Mutations in a minibinder designed against a Shewanella ankyrin repeat protein

The starting design is an 89-residue helical minibinder that lays its second and third helices against an ankyrin repeat domain-containing protein from Shewanella. Nothing was measured in the laboratory: the structures are predicted, and each effect is judged from those predictions.

Target: MNIYSFISSVFLWAVISTPIYAKPVGTGAETLASPEQLSDYFFAAARVGDIEVLSTFIDAGFPIDQANQKSYTALMVAAYAGQYSVTDLLLQRGANACVQDKRGNTAIMGALIKAEFRIVSLLYSYECDESLINKSGMSLEEFARYWGQADKLKAIKDSV

Starting design: MKLSDVYSGFAEEVRKEIQKYLDSGDDEEMKKRAKKAEKTVEKLLGLMEKKVEEIKKNSPNPGKEIEEAIDYYIKIAILLALALLNPSQ

Predicted complex (target, then binder):
């Protein structure tokens, strides 16, 4: 064991051996240990494009398709934020491009609303079932038309 | 809130979760999770060190930015380690 590995093990052991209150008793300590707080960091990394932090979460086994309280996955958040490299990372790591939010919208629909057409093109390669519709009854093509993006989607479709 | 107060609270929660896990009597599973938590913490501390060096080189007034970076990476490292040691999420 080299000295660096020994120092890292001692640090982890010191963190593990220090008393921590895990049960909800007050609001602050409970919040600091909660799955919601960890989730907030995961989604923040996706939104701001922090590839290295996001990759660390995924390598640690954080559920890649975990939805936040607004029903969004990290793939949706990255797509809305125009984070191409994060969107690509998530897809390569097995994120499900066909998860629907509480409105029935997928990440590609969100990218269309935000006019993130490089991301639309990237997501288009991960086609969903043609029968997929959102809760307004719209397919991807109908959604693009409703938002005035039909020509852009057609151009992306023709280039694939 | 000071960083020392945050770390004291997290350290207590980490110890309690470890004790619950040790009470399960599965030493092989505990070793596996602890090893993964160690790797995760090591990676995040490396990212933190890299960020601190960038701030020192590029910021005319680095003190607050360094404090914020340390807080960010240390909180993530503790939370991920806790999640790895308690997979019930």
């Amino acid at each position: 064991m080299n000295i660096y590995s020994f120092i890292s093990s001692v640090f982890l052991w010191a963190v593990i051996s220090t008393p921590i209150y895990a049960k909800p008793v007050g609001t602050g300590a409970e919040t600091l240990a909660s799955p919601e707080q960890l989730s907030d960091y995961f989604f923040a990394a996706a939104r701001v494009g922090d590839i290295e932090v996001l990759s660390t979460f995924i390598d640690a086994g954080f559920p890649i398709d975990q939805a936040n309280q607004k029903s969004y996955t990290a793939l949706m958040v990255a797509a809305y934020a125009g984070q191409y490299s994060v969107t690509d990372l998530l897809l390569q790591r097995g994120a499900n491009a066909c998860v629907q939010d509480k409105r029935g919208n997928t990440a590609i629909m969100g990218a269309l609303i935000k006019a993130e057409f490089r991301i639309v093109s990237l997501l288009y390669s991960y086609e969903c079932d043609e029968s997929l519709i959102n809760k307004s009854g719209m397919s991807l093509e109908e959604f693009a038309r409703y938002w005035g993006q039909a020509d852009k989607l057609k151009a992306i479709k023709d280039s694939v | 809130m000071k960083l020392s107060d945050v770390y004291s609270g997290f350290a207590e929660e980490v110890r309690k979760e470890i004790q619950k896990y040790l009470d399960s009597g599965d030493d092989e599973e505990m070793k596996k999770r602890a090893k993964k938590a160690e790797k995760t913490v090591e990676k995040l501390l490396g990212l933190m060190e890299k960020k601190v060096e960038e701030i020192k080189k590029n910021s005319p007034n680095p003190g607050k930015e360094i404090e914020e970076a340390i807080d960010y990476y240390i909180k993530i490292a503790i939370l991920l380690a806790l999640a790895l040691l308690n997979p019930s999420q």

From binder helix 3, Y72, K75, I76 and L79 gather around target Y41. I76 also meets target F57, L79 reaches target A33, Q37 and L38, L80 rests on target L38 and F57, and L84 on target A60. From helix 2, K36 touches target A60, K43 and L44 lie against target T56 (K43 with a hydrogen bond), and L47 and K50 meet target E52 (K50 through a salt bridge). Each mutant is built on and compared with the baseline, the best design up to that point.

The E17D/L44K mutant is predicted to bind much more weakly, and is dropped. Binder E17, in helix 1, has no stable target contact, whereas L44 packs against target T56. The mutant cannot be placed reliably on the target. A charged lysine in a nonpolar packing site is a plausible cause, but aspartate also favors helices less than glutamate, and the two effects cannot be separated.

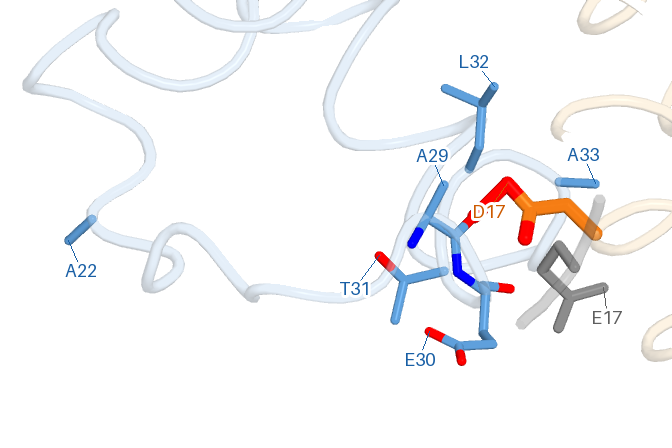
E17D near target A29, E30, T31 and L32, with the old side chain in gray, the new one in orange and target residues in blue. In every panel, a dashed line is a polar contact in that particular model; the description keeps to bonds found in a majority of the models.

V41M, in binder helix 2, is predicted to bind more weakly and is not kept. Neither valine nor methionine holds a contact with the target, yet the binder adopts a different pose. The longer side chain may disturb the binder's own packing; the contacts offer no explanation.

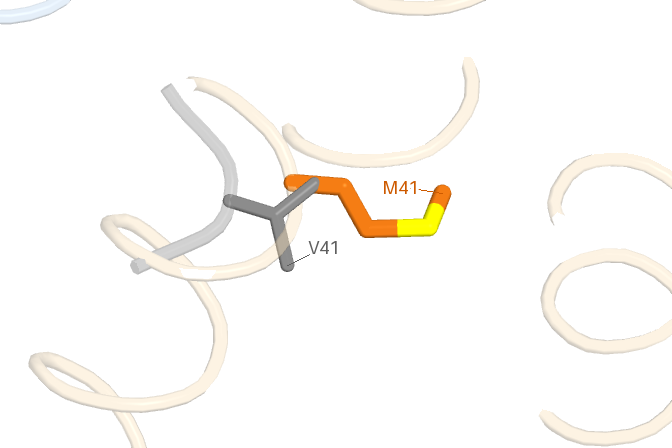
V41M, with the old binder overlaid on the new pose and no target residue close enough to draw.

With Y21R, I76M and L84I, the binder is predicted to bind more tightly, and all three enter the baseline. Position 21 in helix 1 stays off the target, and I84 rests on target A60 as leucine did. M76 keeps target Y41 and F57 and adds V53, suggesting that a longer, flexible side chain fills this hydrophobic patch better, though its share of the gain is not isolated. As the pose shifts, binder L47 also reaches target V53, while binder M48 and E49 meet target I7 and Y4, respectively.

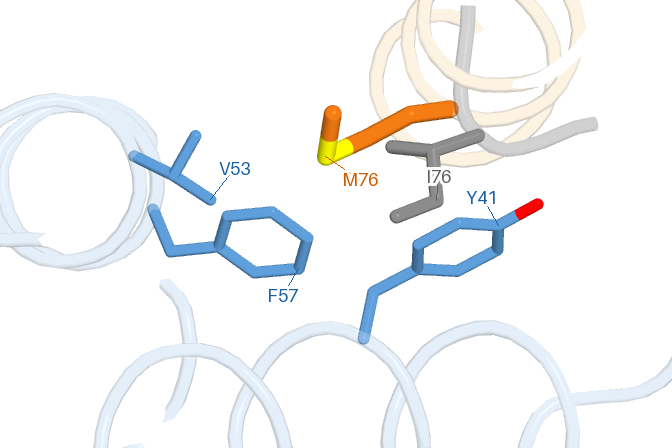
I76M with target Y41, V53 and F57.

The helix 3 pair I70R/I78E is predicted to bind more tightly and becomes the baseline. Position 70 has no stable target contact before or after, and E78 gives up the isoleucine's glancing touch on target L32. The pose changes, but neither charged side chain finds a lasting partner on the target, so the gain is presumably indirect.

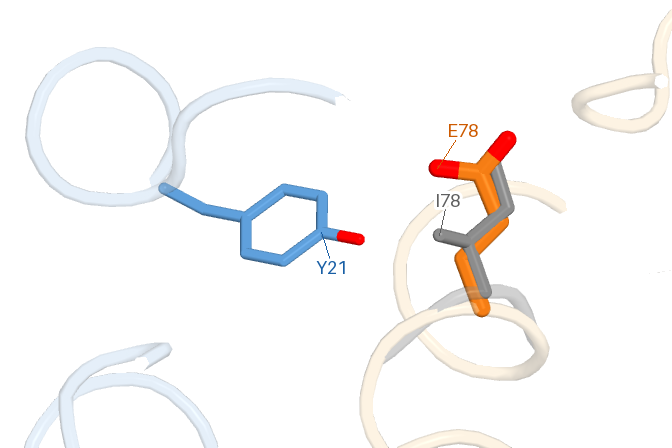
I78E near target Y21, with the old binder overlaid on the new pose.

E13L/E78T is predicted to bind about as tightly as the baseline, which stands. These binder positions, in helices 1 and 3, make no lasting target contact with either set of side chains, although the pose differs. The result suggests that a negative charge at 78 is not essential.

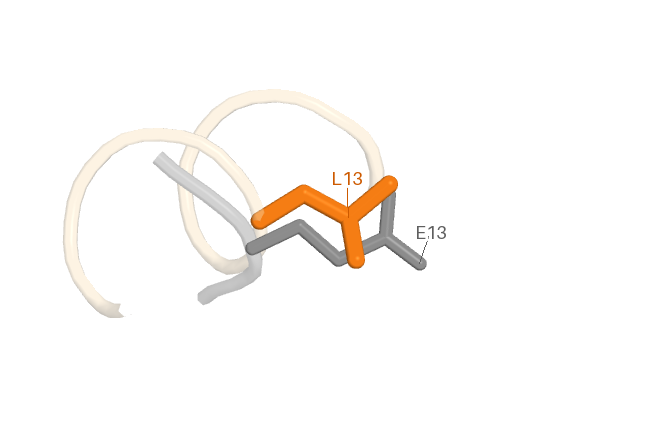
E13L, with the old binder overlaid on the new pose and no target residue within drawing range.

For E13D/Y73L the prediction is weaker binding, and the baseline is retained. Binder position 13 remains out of contact. Y73, in helix 3, grazes target D50 and V53, and the smaller leucine loses both. The shifted pose gains a salt bridge from binder K51 to target D50, which evidently does not compensate. Either the missing ring or aspartate's poorer fit to a helix could be responsible.

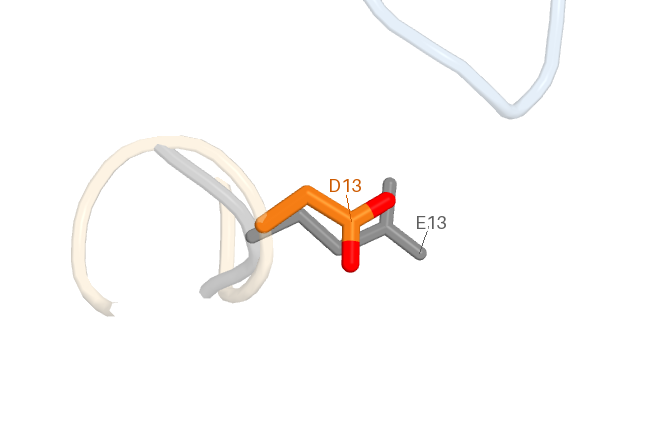
E13D, with the old binder overlaid on the new pose and no target residue nearby.

S59A/E68I/N86S leaves predicted binding essentially unchanged and is not adopted. Binder positions 59 and 86 lie in loops and stay clear of the target. In helix 3, E68 packs on target F11, whereas I68 packs on V15 in a shifted pose. A nonpolar side chain should suit this hydrophobic N-terminal stretch, but the exchange brings no evident benefit.

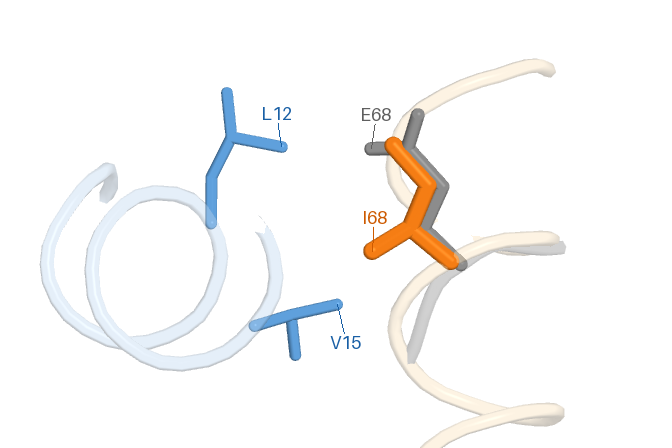
E68I near target L12 and V15, with the old binder overlaid on the new pose.

The M76I/L79D mutant is predicted to bind more weakly and is set aside. Back as isoleucine, binder residue 76 keeps target Y41 and F57 but loses V53, as does binder L47 in the shifted pose. L79 packs on target Q37, L38 and Y41; D79 touches A33 and Y41 and hydrogen-bonds to Q37 and Y41, but loses L38. The new bonds probably cannot repay the lost hydrophobic packing and the cost of taking a carboxylate out of water, though either mutation may contribute.

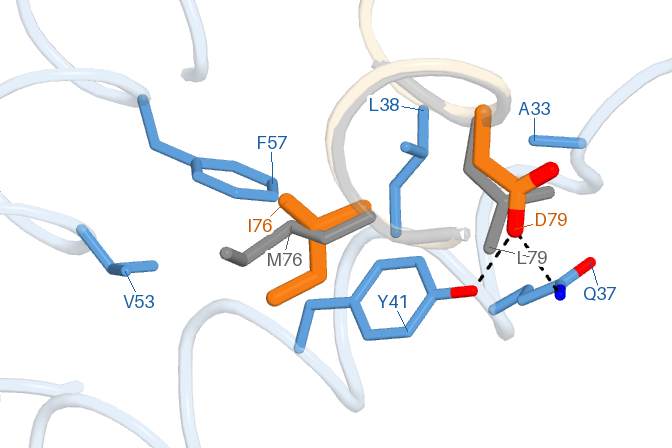
L79D and M76I with target A33, Q37, L38, Y41, V53 and F57, the old binder overlaid on the new pose.

Combining K36L, L47Y and A69V gives about the same predicted binding, so the baseline holds. Binder L36 rests on target A60 as lysine did. Y47 keeps target E52 but loses V53, while V69, in helix 3, newly brushes target I16. The pose shifts, bringing binder Y72 against target I20 and Y21. Gains and losses may cancel here.

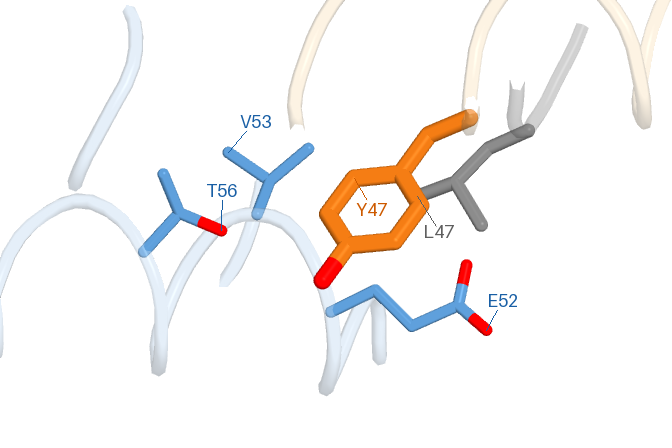
L47Y with target E52, V53 and T56.

K36L/I55F, both in binder helix 2, is predicted to bind much like the baseline and is not carried forward. The pose shifts, but position 55 stays off the target and leucine at 36 again packs on target A60. That small nonpolar residue appears equally well served by leucine or by the hydrocarbon stem of lysine.

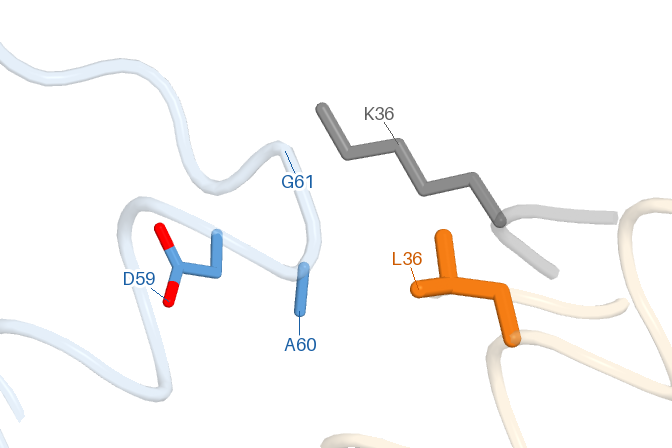
K36L with target D59, A60 and G61.

D71E makes no appreciable difference to predicted binding, and the baseline stays. Binder D71, in helix 3, has no stable target contact; glutamate, one methylene longer, just reaches target I7. Binder E13 meets target A29 as the pose shifts. These peripheral contacts seem to add little.

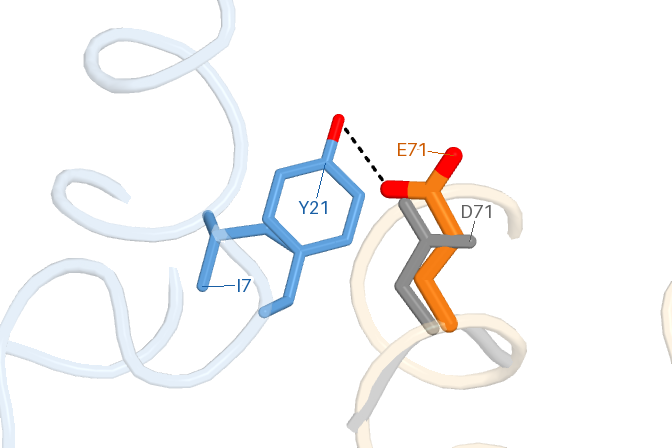
D71E near target I7 and Y21, with the old binder overlaid on the new pose.

The A11S mutant is predicted to bind more tightly and takes over as the baseline. This binder loop position has no lasting target contact as alanine or serine. The pose shifts, however, and binder E13 and E17 now pack on target L32. The small polar side chain may act indirectly, altering the loop so that helix 1 settles against the target.

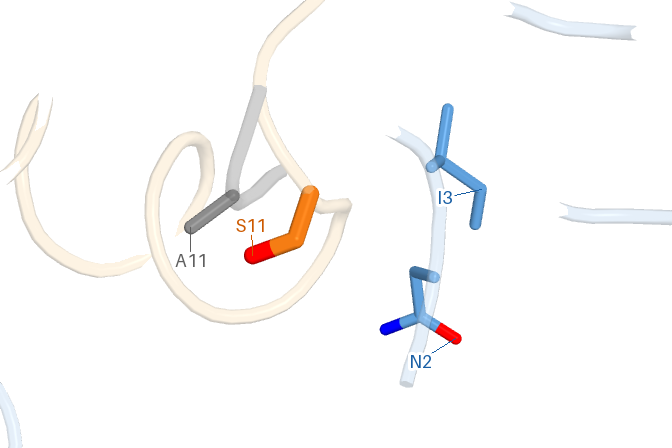
A11S near target N2 and I3, with the old binder overlaid on the new pose.

E12N/L80T is predicted to bind more weakly and is discarded. Binder position 12, in helix 1, is out of contact either way. L80 packs on target L38, F57 and A60, whereas the shorter, more polar threonine only skims L38 and F57. In the shifted pose, binder E13 and E17 leave target L32, and binder K75 leaves target Y41. An underfilled hydrophobic site is the likelier cause, although E12N is not tested alone.

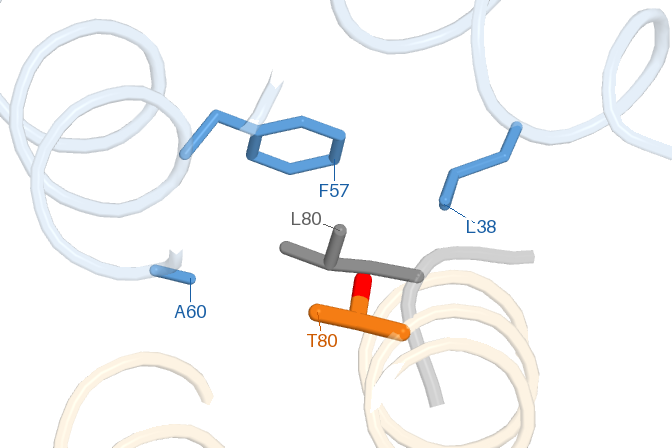
L80T with target L38, F57 and A60.

With E12K/I74M, predicted binding is about level, and the baseline remains. Neither binder position, in helices 1 and 3, holds a target contact before or after, though the pose shifts. Tolerance of a charge reversal at 12 fits the view that the E12N/L80T loss arises mainly at 80.

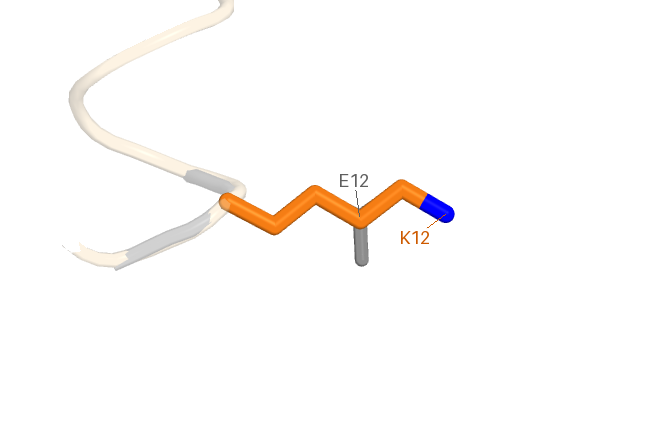
E12K, with the old binder overlaid on the new pose and no target residue close enough to show.

K50E is predicted to bind about as tightly as the baseline and is not taken up. Binder K50 forms a salt bridge with target E52, and glutamate abolishes that contact. The bridge apparently contributes little, as is common for ion pairs exposed to water.

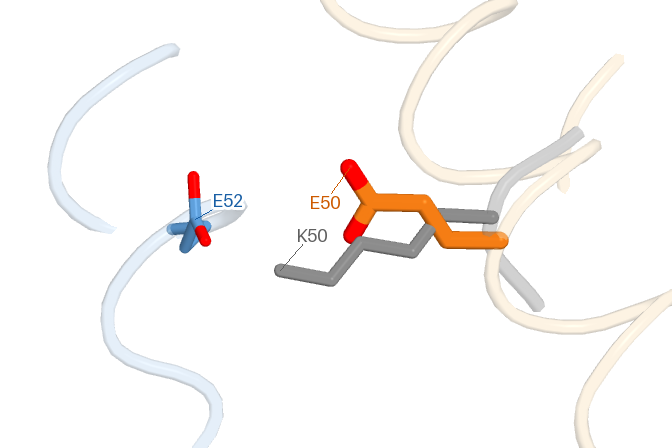
K50E with target E52.

The best design overall carries A11S, Y21R, I70R, I76M, I78E and L84I. It is predicted to bind much more tightly than the starting design, and its interface is modelled with confidence.

Final design: MKLSDVYSGFSEEVRKEIQKRLDSGDDEEMKKRAKKAEKTVEKLLGLMEKKVEEIKKNSPNPGKEIEEARDYYIKMAELLALAILNPSQ

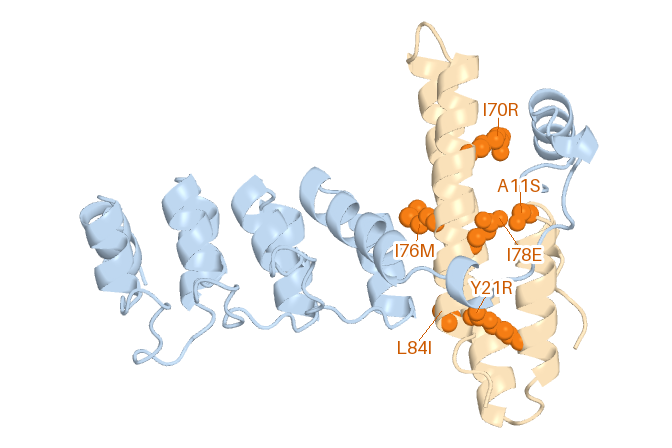
The final complex, with the target in pale blue, the binder in pale orange and side chains that differ from the start as orange spheres.

The predictions favor a binder that covers the target's hydrophobic surface at L38, Y41, V53, F57 and A60. Helix 3 carries most of this interface, with a long nonpolar methionine at 76, leucines at 79 and 80, an aliphatic residue at 84, and Y72 and K75 against target Y41. Helix 2 supplies K43 and L44 against target T56, and L47 against target E52 and V53. With serine at binder position 11, binder E13 and E17 join L82 on target L32. Position 36 accepts lysine or leucine, and the salt bridge from 50 is dispensable.

The predictions disfavor charged or small polar residues at binder positions 44, 79 and 80, and possibly the loss of Y73, although each of these was tested alongside another mutation. Extra hydrogen bonds or salt bridges do not appear to make up for lost packing. Positions off the interface also need care, since the predictions favor serine over alanine at 11 and valine over methionine at 41.